# Designing a minibinder for an Rrf2 family regulator

The target was an Rrf2 family transcriptional regulator from Actinomycetota.

Target sequence: MRIPTKARYGLRALVDLAGHDGSGRPVLLKDIAARQDLSERYLEQIFSGLRRAGLVRSVRGAKGGFLLARPPAEISLLEVVEGCIGNLKMVQCLENDSSCNKTAKCATYVIWKELTAVMEDYLRDKTLASLAEVQEELDADNLTYYI

Starting binder sequence: GLPELYKQYKKQGQSEEDIVKDLAYEAYDINGGKPNPKLGKALDNFKSIKVVEKAIKEFKKDLKNADKSRKKFRQFLKDMIKDLEEHLKKLKKQ

In silico complex, binder last:
Amino acid sequence: MRIPTKARYGLRALVDLAGHDGSGRPVLLKDIAARQDLSERYLEQIFSGLRRAGLVRSVRGAKGGFLLARPPAEISLLEVVEGCIGNLKMVQCLENDSSCNKTAKCATYVIWKELTAVMEDYLRDKTLASLAEVQEELDADNLTYYI
Amino acid sequence: GLPELYKQYKKQGQSEEDIVKDLAYEAYDINGGKPNPKLGKALDNFKSIKVVEKAIKEFKKDLKNADKSRKKFRQFLKDMIKDLEEHLKKLKKQ
Repeated sequence: MRIPTKARYGLRALVDLAGHDGSGRPVLLKDIAARQDLSERYLEQIFSGLRRAGLVRSVRGAKGGFLLARPPAEISLLEVVEGCIGNLKMVQCLENDSSCNKTAKCATYVIWKELTAVMEDYLRDKTLASLAEVQEELDADNLTYYI
Repeated sequence: GLPELYKQYKKQGQSEEDIVKDLAYEAYDINGGKPNPKLGKALDNFKSIKVVEKAIKEFKKDLKNADKSRKKFRQFLKDMIKDLEEHLKKLKKQ
């Protein structure tokens, strides 16, 4: 199973934003793109989806950019992934009961449904804040290794 | 995969201009940032010359704005543009 690139880039960008949210100033996408080695234009597309999901808000003007719409401790990783790509299902049958003509008779459907629920529960229990704290610890450790 | 992502993003109401870029980034990420033969087949979903031309224009804008020191990223954009230009040629011959 592979997490789509759109969700991976979106999560990396939001972790970056959360790490810079403490200043209270909006963060420019060009700065996130430069730090994360990502396309600014593709981040614009990703952030449009995240704004529609209520995870970020834009601020216009010379001091503009993006802010988190809610505290990072209140944003689950599941919300971020779903904000980027919609549902996170292992097989097509799980997205819509009418997607597979044999769901009522397919024992393997039960397994994929249960595994998807486990993955969703794991992501639901993790927050953007907890992931941003991990990133801060990694950044601090790298700085202490400079001699 | 790519066919499932096309359907998923289409169902969410995303524009075809956005979906073509989503699939190009996905195909290349799957293949370590290198051309992915499966992208050509996935591009068959995009029949509009206008949609493909707009995606090419946006990737070329990214390439123009990309710092020259980002050699791998610039090559990645060049390769995606080439794949889209090949698809555009196919559409124009139909």

All structures and binding outcomes described here were computed, and none was measured.

## The binder's first two helices and nearby contacts

The first variant, Y9→I, replaced a tyrosine in the binder's first helix that rested against target I85. It was expected to be a weaker binder than the starting design, which remained the baseline. The isoleucine found no lasting contact, and binder K21 lost its hydrogen bond to target Q45. The shorter side chain probably could not reach I85.

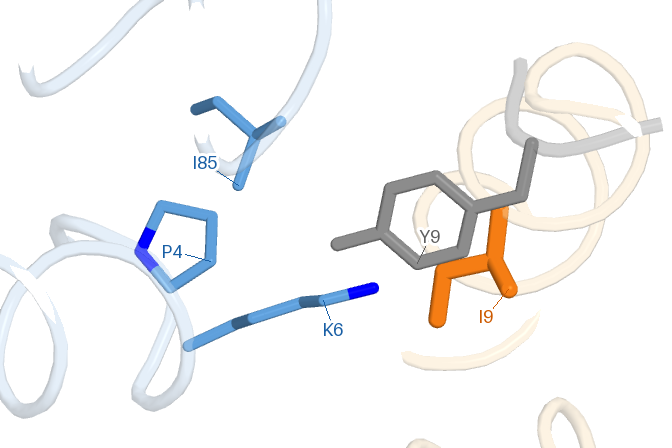
Binder Y9→I is shown with target P4, K6 and I85, with the old side chain gray, the new one orange and target residues blue. Only one of the repeated predictions is pictured each time, with dashes for its possible hydrogen bonds; the description keeps to bonds found in a majority of the models.

D22→Q + D62→E altered two binder aspartates. D22, in helix 2, formed a salt bridge with target K6 and hydrogen bonds with Y42 and Q45; D62, in helix 4, hydrogen-bonded to target S39 and lay against R41. The pair was expected to reduce affinity. No reliable bound arrangement emerged, and this variant alone could not separate the substitutions' effects.

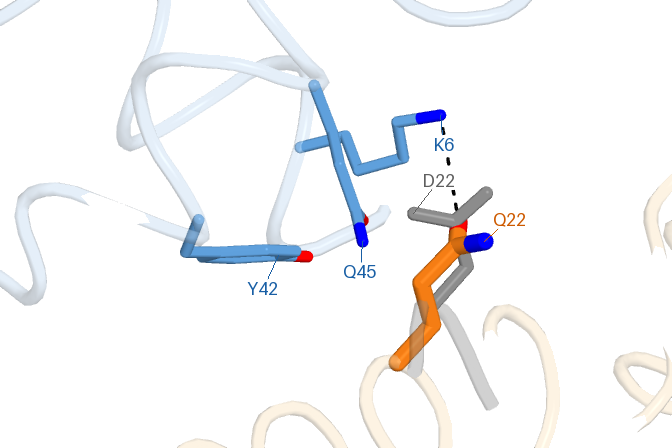
Binder D22→Q is shown with target K6, Y42 and Q45.

D22→F put an aromatic ring in place of the same aspartate beside target K6, Y42 and Q45. A much weaker binder was expected. The complex could not be modelled with confidence, plausibly because phenylalanine offered neither charge nor hydrogen bonding to these polar partners.

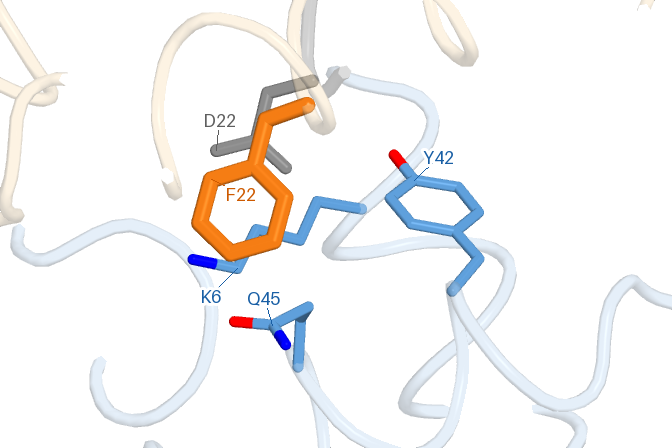
Binder D22→F appears beside target K6, Y42 and Q45.

Farther along helix 2, D29→W replaced an aspartate that formed salt bridges with target R2 and R8 and a hydrogen bond with T5. This was expected to reduce affinity sharply. The binder's placement became uncertain, suggesting that a bulky neutral ring was a poor match for the arginines.

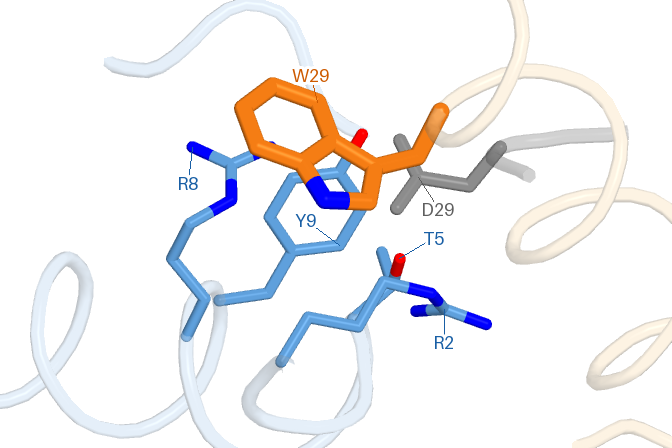
Binder D29→W is shown with target R2, T5, R8 and Y9.

Q12→I + D29→L changed that arginine-bound aspartate along with binder Q12, which hydrogen-bonded from helix 1 to the backbone of target I85. The variant was expected to be a far weaker binder. It yielded no dependable complex. Neither aliphatic side chain could reproduce the original polar contacts, although their separate costs were unknown.

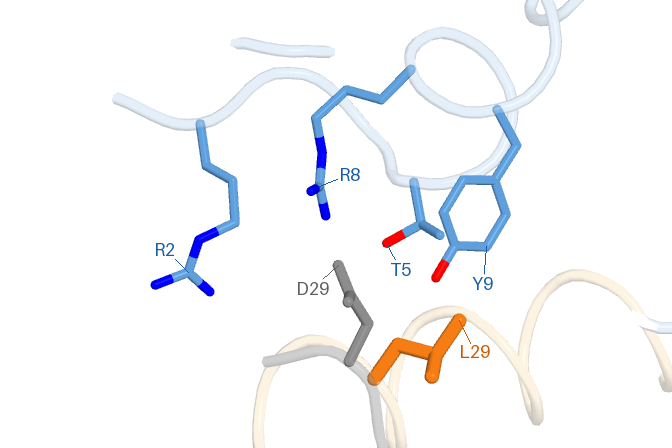
Binder D29→L appears with target R2, T5, R8 and Y9.

Q12→S + D18→Y shortened the glutamine facing target I85 and enlarged binder D18, a helix 2 residue that touched target Q45 and hydrogen-bonded to it through its own backbone. A large reduction in affinity was expected. With no trustworthy binding geometry, serine's short reach and tyrosine's bulk both remained possible causes.

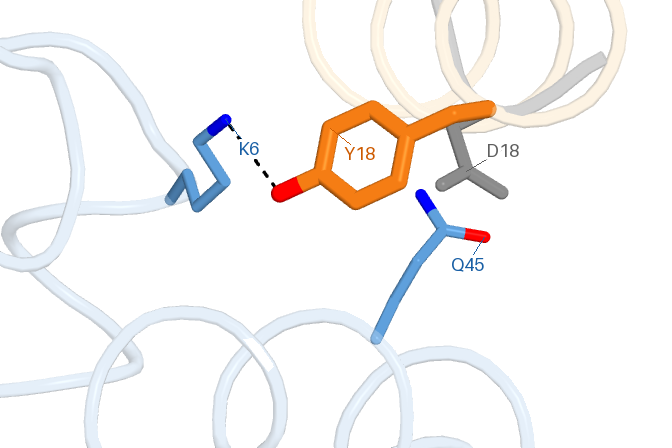
Binder D18→Y is shown with target K6 and Q45.

## The target's S39 region and amino terminus

D62→E, made alone, lengthened the binder acid at target S39 and R41 by one methylene group. It was expected to enhance affinity and became the baseline. The glutamate kept those contacts, settled against S39 and hydrogen-bonded to the backbone of target E40, while binder K11 gained a salt bridge with target E95. Extra reach probably helped. The result also pointed to D22→Q as the liability in the earlier pair.

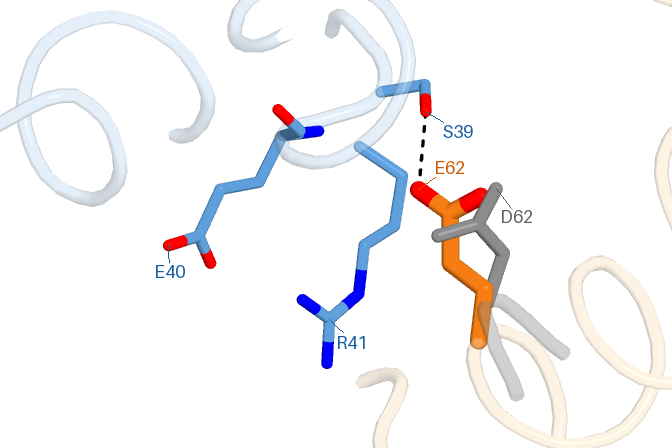
Binder D62→E is shown with target S39, E40 and R41.

I30→E placed an acid where a helix 2 isoleucine leaned on target R2. The variant was expected to be a stronger binder, so E30 joined E62 in the baseline. The glutamate still lay against R2 without forming a salt bridge, and the link between binder K11 and target E95 disappeared. The contacts did not explain the gain, though general attraction to the basic amino terminus may have contributed.

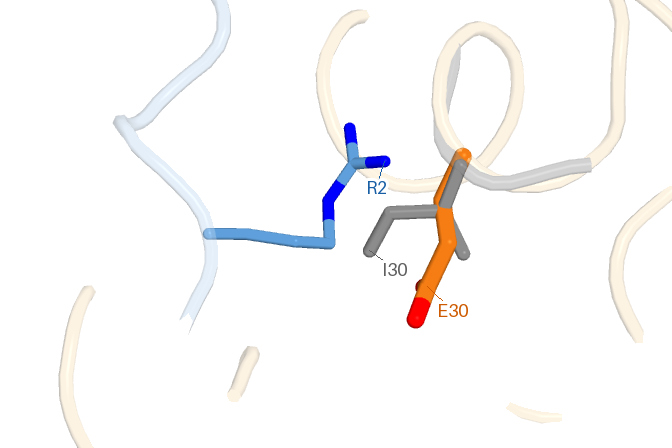
Binder I30→E appears beside target R2.

E26→L replaced a helix 2 glutamate that paired with target R2, rested on P4 and T5, and hydrogen-bonded to the side chain and backbone of T5. The substitution was expected to reduce affinity greatly. No convincing complex was predicted. Leucine could offer nonpolar surface, but presumably nothing to replace the carboxylate's interactions.

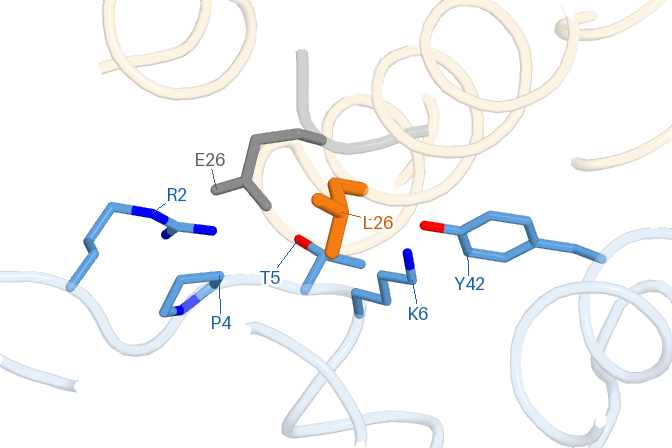
Binder E26→L, overlaid on the earlier design's pose, is shown with target R2, P4, T5, K6 and Y42.

Q12→E + D22→P changed the binder glutamine at the backbone of target I85 and the aspartate at target K6, Y42 and Q45. The result was expected to be a much weaker binder. E12 had no persistent partner, and P22 touched Y42 and Q45 without polar bonds. Some packing appeared elsewhere, but binder L5 and Q8 lost their hold on the target. Lost polar bonds and helix distortion by proline were both plausible causes.

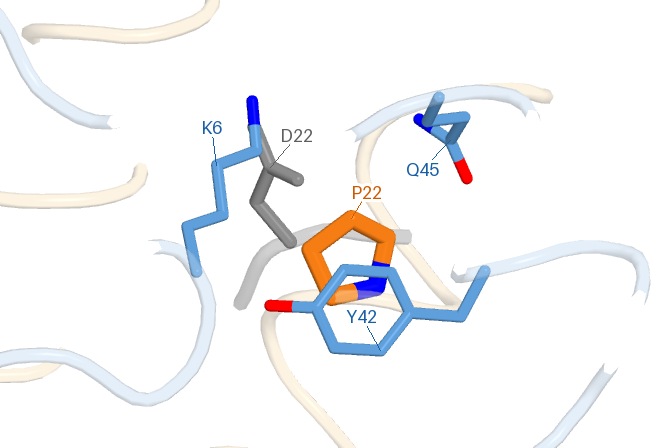
Binder D22→P is shown with target K6, Y42 and Q45.

With E62→V, a short branched residue replaced the binder glutamate that hydrogen-bonded to target S39 and touched R41. Affinity was expected to be greatly reduced. The binding geometry was unresolved, perhaps because valine could not accept the hydrogen bond that both aspartate and glutamate had made.

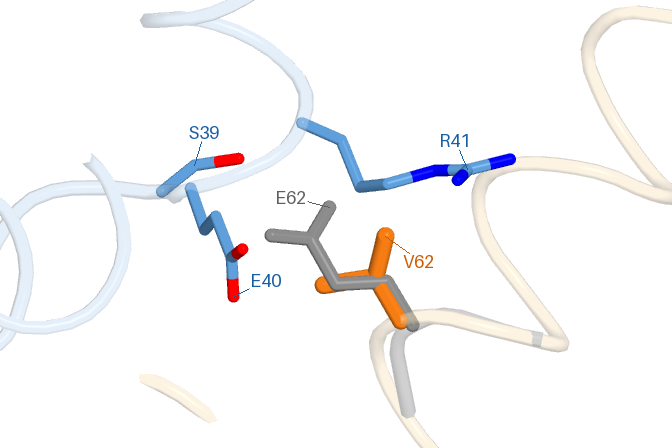
Binder E62→V, overlaid on the earlier design's pose, appears with target S39, E40 and R41.

D29→E lengthened the binder aspartate that paired with target R2 and R8 and, in this baseline, hydrogen-bonded to target T5 and Y9. Despite the conserved charge, a far weaker binder was expected. The glutamate retained its bonds to target R8 and Y9 but lost the R2 salt bridge and T5 hydrogen bond, and binder E26 no longer packed against T5. Together with the tryptophan and leucine variants, this suggested a need for a precisely placed carboxylate.

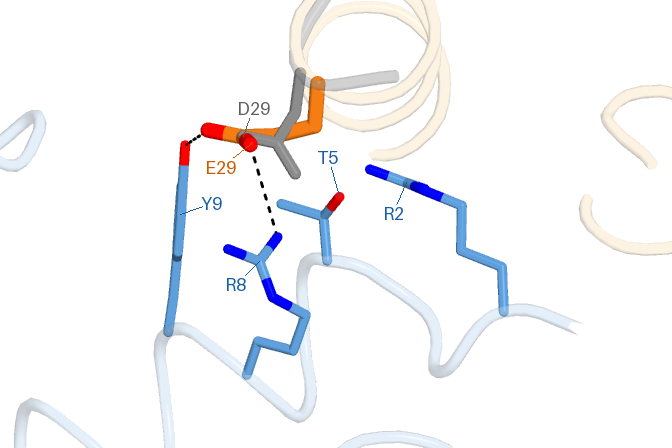
Binder D29→E is shown with target R2, T5, R8 and Y9.

F73→Y added a hydroxyl to the ring in binder helix 5 that lay against target S39. It was expected to reduce affinity substantially. The tyrosine kept that contact and added a hydrogen bond to S39, while binder D29 lost its packing against target Y9. These modest changes did not account for so large an effect.

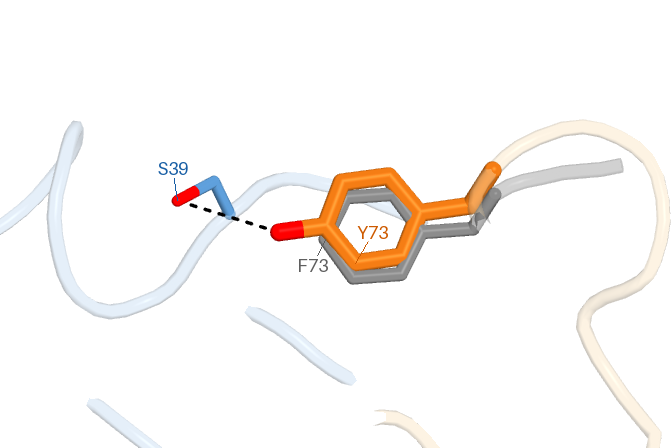
Binder F73→Y appears beside target S39.

## Along binder helices 2 and 4

K21→R + E58→D exchanged a helix 2 lysine that hydrogen-bonded to target Q45 and a helix 4 glutamate that only grazed target R41. Together they were expected to enhance affinity, and both entered the baseline. D58 formed a salt bridge with R41. R21 kept the Q45 bond and packed against target R41 and Y42, bringing like charges close. Binder K61 no longer crowded R41, and binder Q8 lost its bond to the backbone of target N87. The new ion pair and packing probably outweighed the costs, but neither substitution was tested alone.

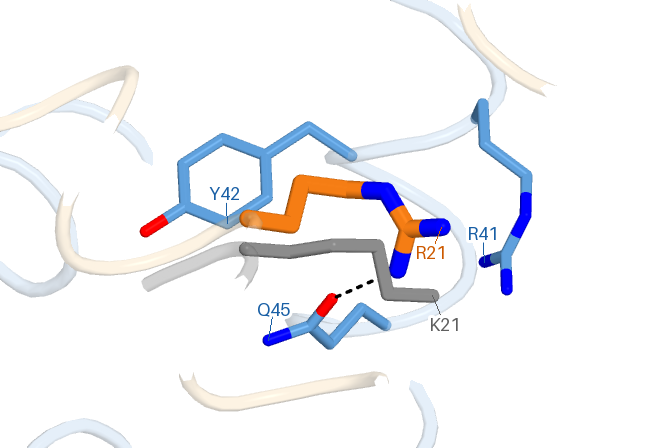
Binder K21→R is shown with target R41, Y42 and Q45.

E62→I changed the binder glutamate whose contact was now a hydrogen bond to target S39. The variant was expected to be a much weaker binder. Like the valine variant, it could not be placed reliably, again suggesting that this position needed a hydrogen-bond acceptor.

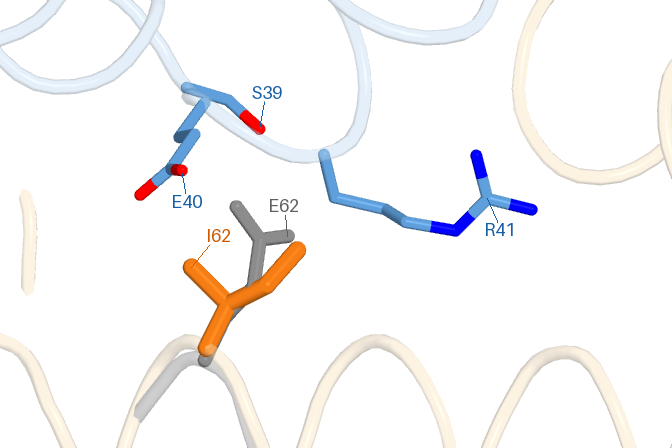
Binder E62→I, overlaid on the earlier design's pose, is shown with target S39, E40 and R41.

D18→L + Y25→L altered two helix 2 residues: the aspartate at target Q45, and a tyrosine that lay against target S39 and Y42 and hydrogen-bonded to S39. A steep reduction in affinity was expected. L18 still touched Q45 and L25 still touched Y42, but neither formed a hydrogen bond, and the surrounding packing shifted. The missing bonds were a likely cause, though the effect could not be assigned to either position.

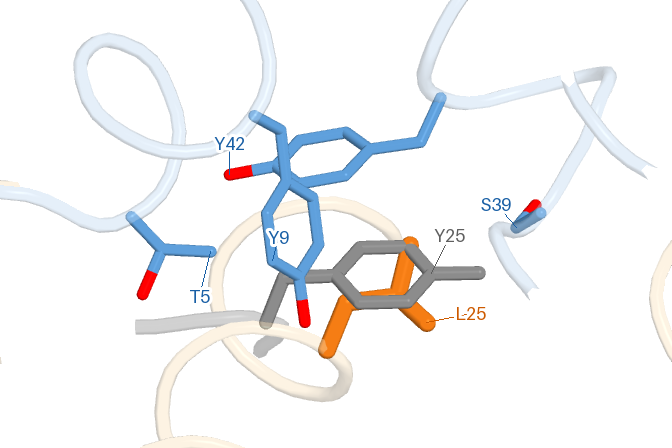
Binder Y25→L appears with target T5, Y9, S39 and Y42.

D22→I returned to the binder aspartate held by target K6, Y42 and Q45. It was expected to reduce affinity markedly. Isoleucine only brushed Y42 and Q45, and despite some new packing elsewhere, binder L5, Y9 and Q14 lost their respective contacts with target P4, I85 and K6. Every replacement at position 22 had removed the charge facing K6, which was probably their shared weakness.

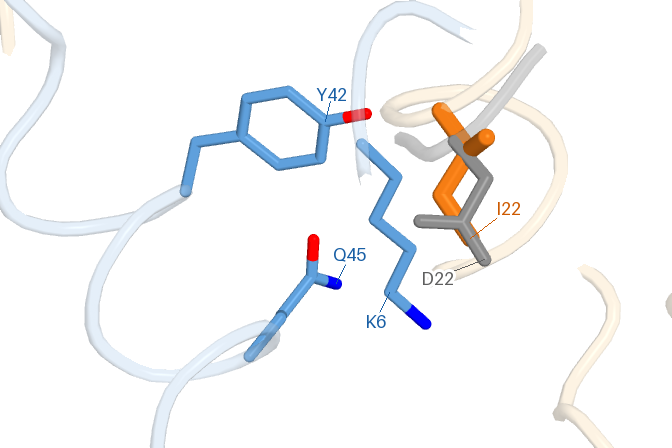
Binder D22→I is shown with target K6, Y42 and Q45.

E26→W introduced an indole where the binder glutamate engaged target R2, P4 and T5. A far weaker binder was expected. Its position on the target was uncertain, as with leucine, implying that more hydrophobic surface could not stand in for the salt bridge and hydrogen bonds.

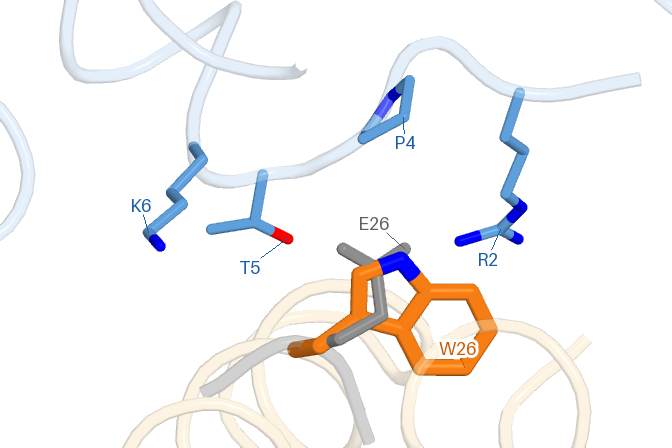
Binder E26→W appears with target R2, P4, T5 and K6.

## The interface as a whole

The best design carried K21→R + I30→E + E58→D + D62→E. It was expected to be a much stronger binder than the starting design, and its interface was modelled with confidence.

Final binder sequence: GLPELYKQYKKQGQSEEDIVRDLAYEAYDENGGKPNPKLGKALDNFKSIKVVEKAIKDFKKELKNADKSRKKFRQFLKDMIKDLEEHLKKLKKQ

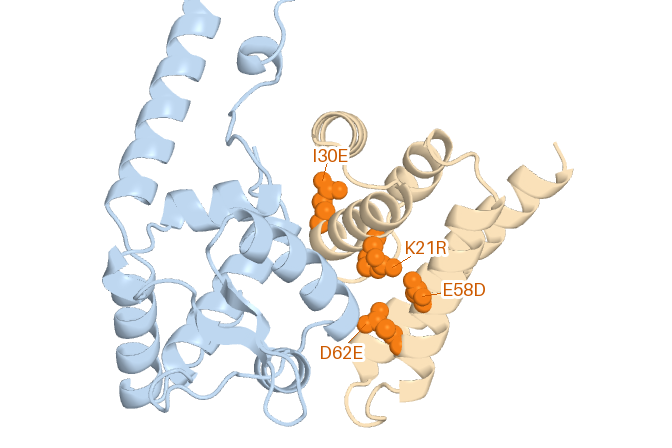
The whole final complex is shown with the target pale blue, the binder pale orange and the side chains that differ from the start as orange spheres.

The predictions favored an acidic face on binder helix 2, matched to the target's basic amino terminus: D22 at target K6, E26 at target R2 and T5, and D29 at target R2 and R8. Position 29 appeared to need aspartate's length as well as its charge. Nearby, glutamate was preferred to isoleucine at position 30.

Around target S39, R41 and Y42, the predictions favored glutamate at binder position 62, R21 together with D58, and phenylalanine over tyrosine at position 73. They also supported keeping binder Y9 against target I85 and, less certainly because they were changed only in pairs, binder Q12, D18 and Y25.

Above all, the predictions argued against putting hydrophobic side chains in place of the acids at binder positions 22, 26, 29 and 62. The predicted gains in affinity came from preserving the central polar network and adjusting the charge and reach of the side chains around it.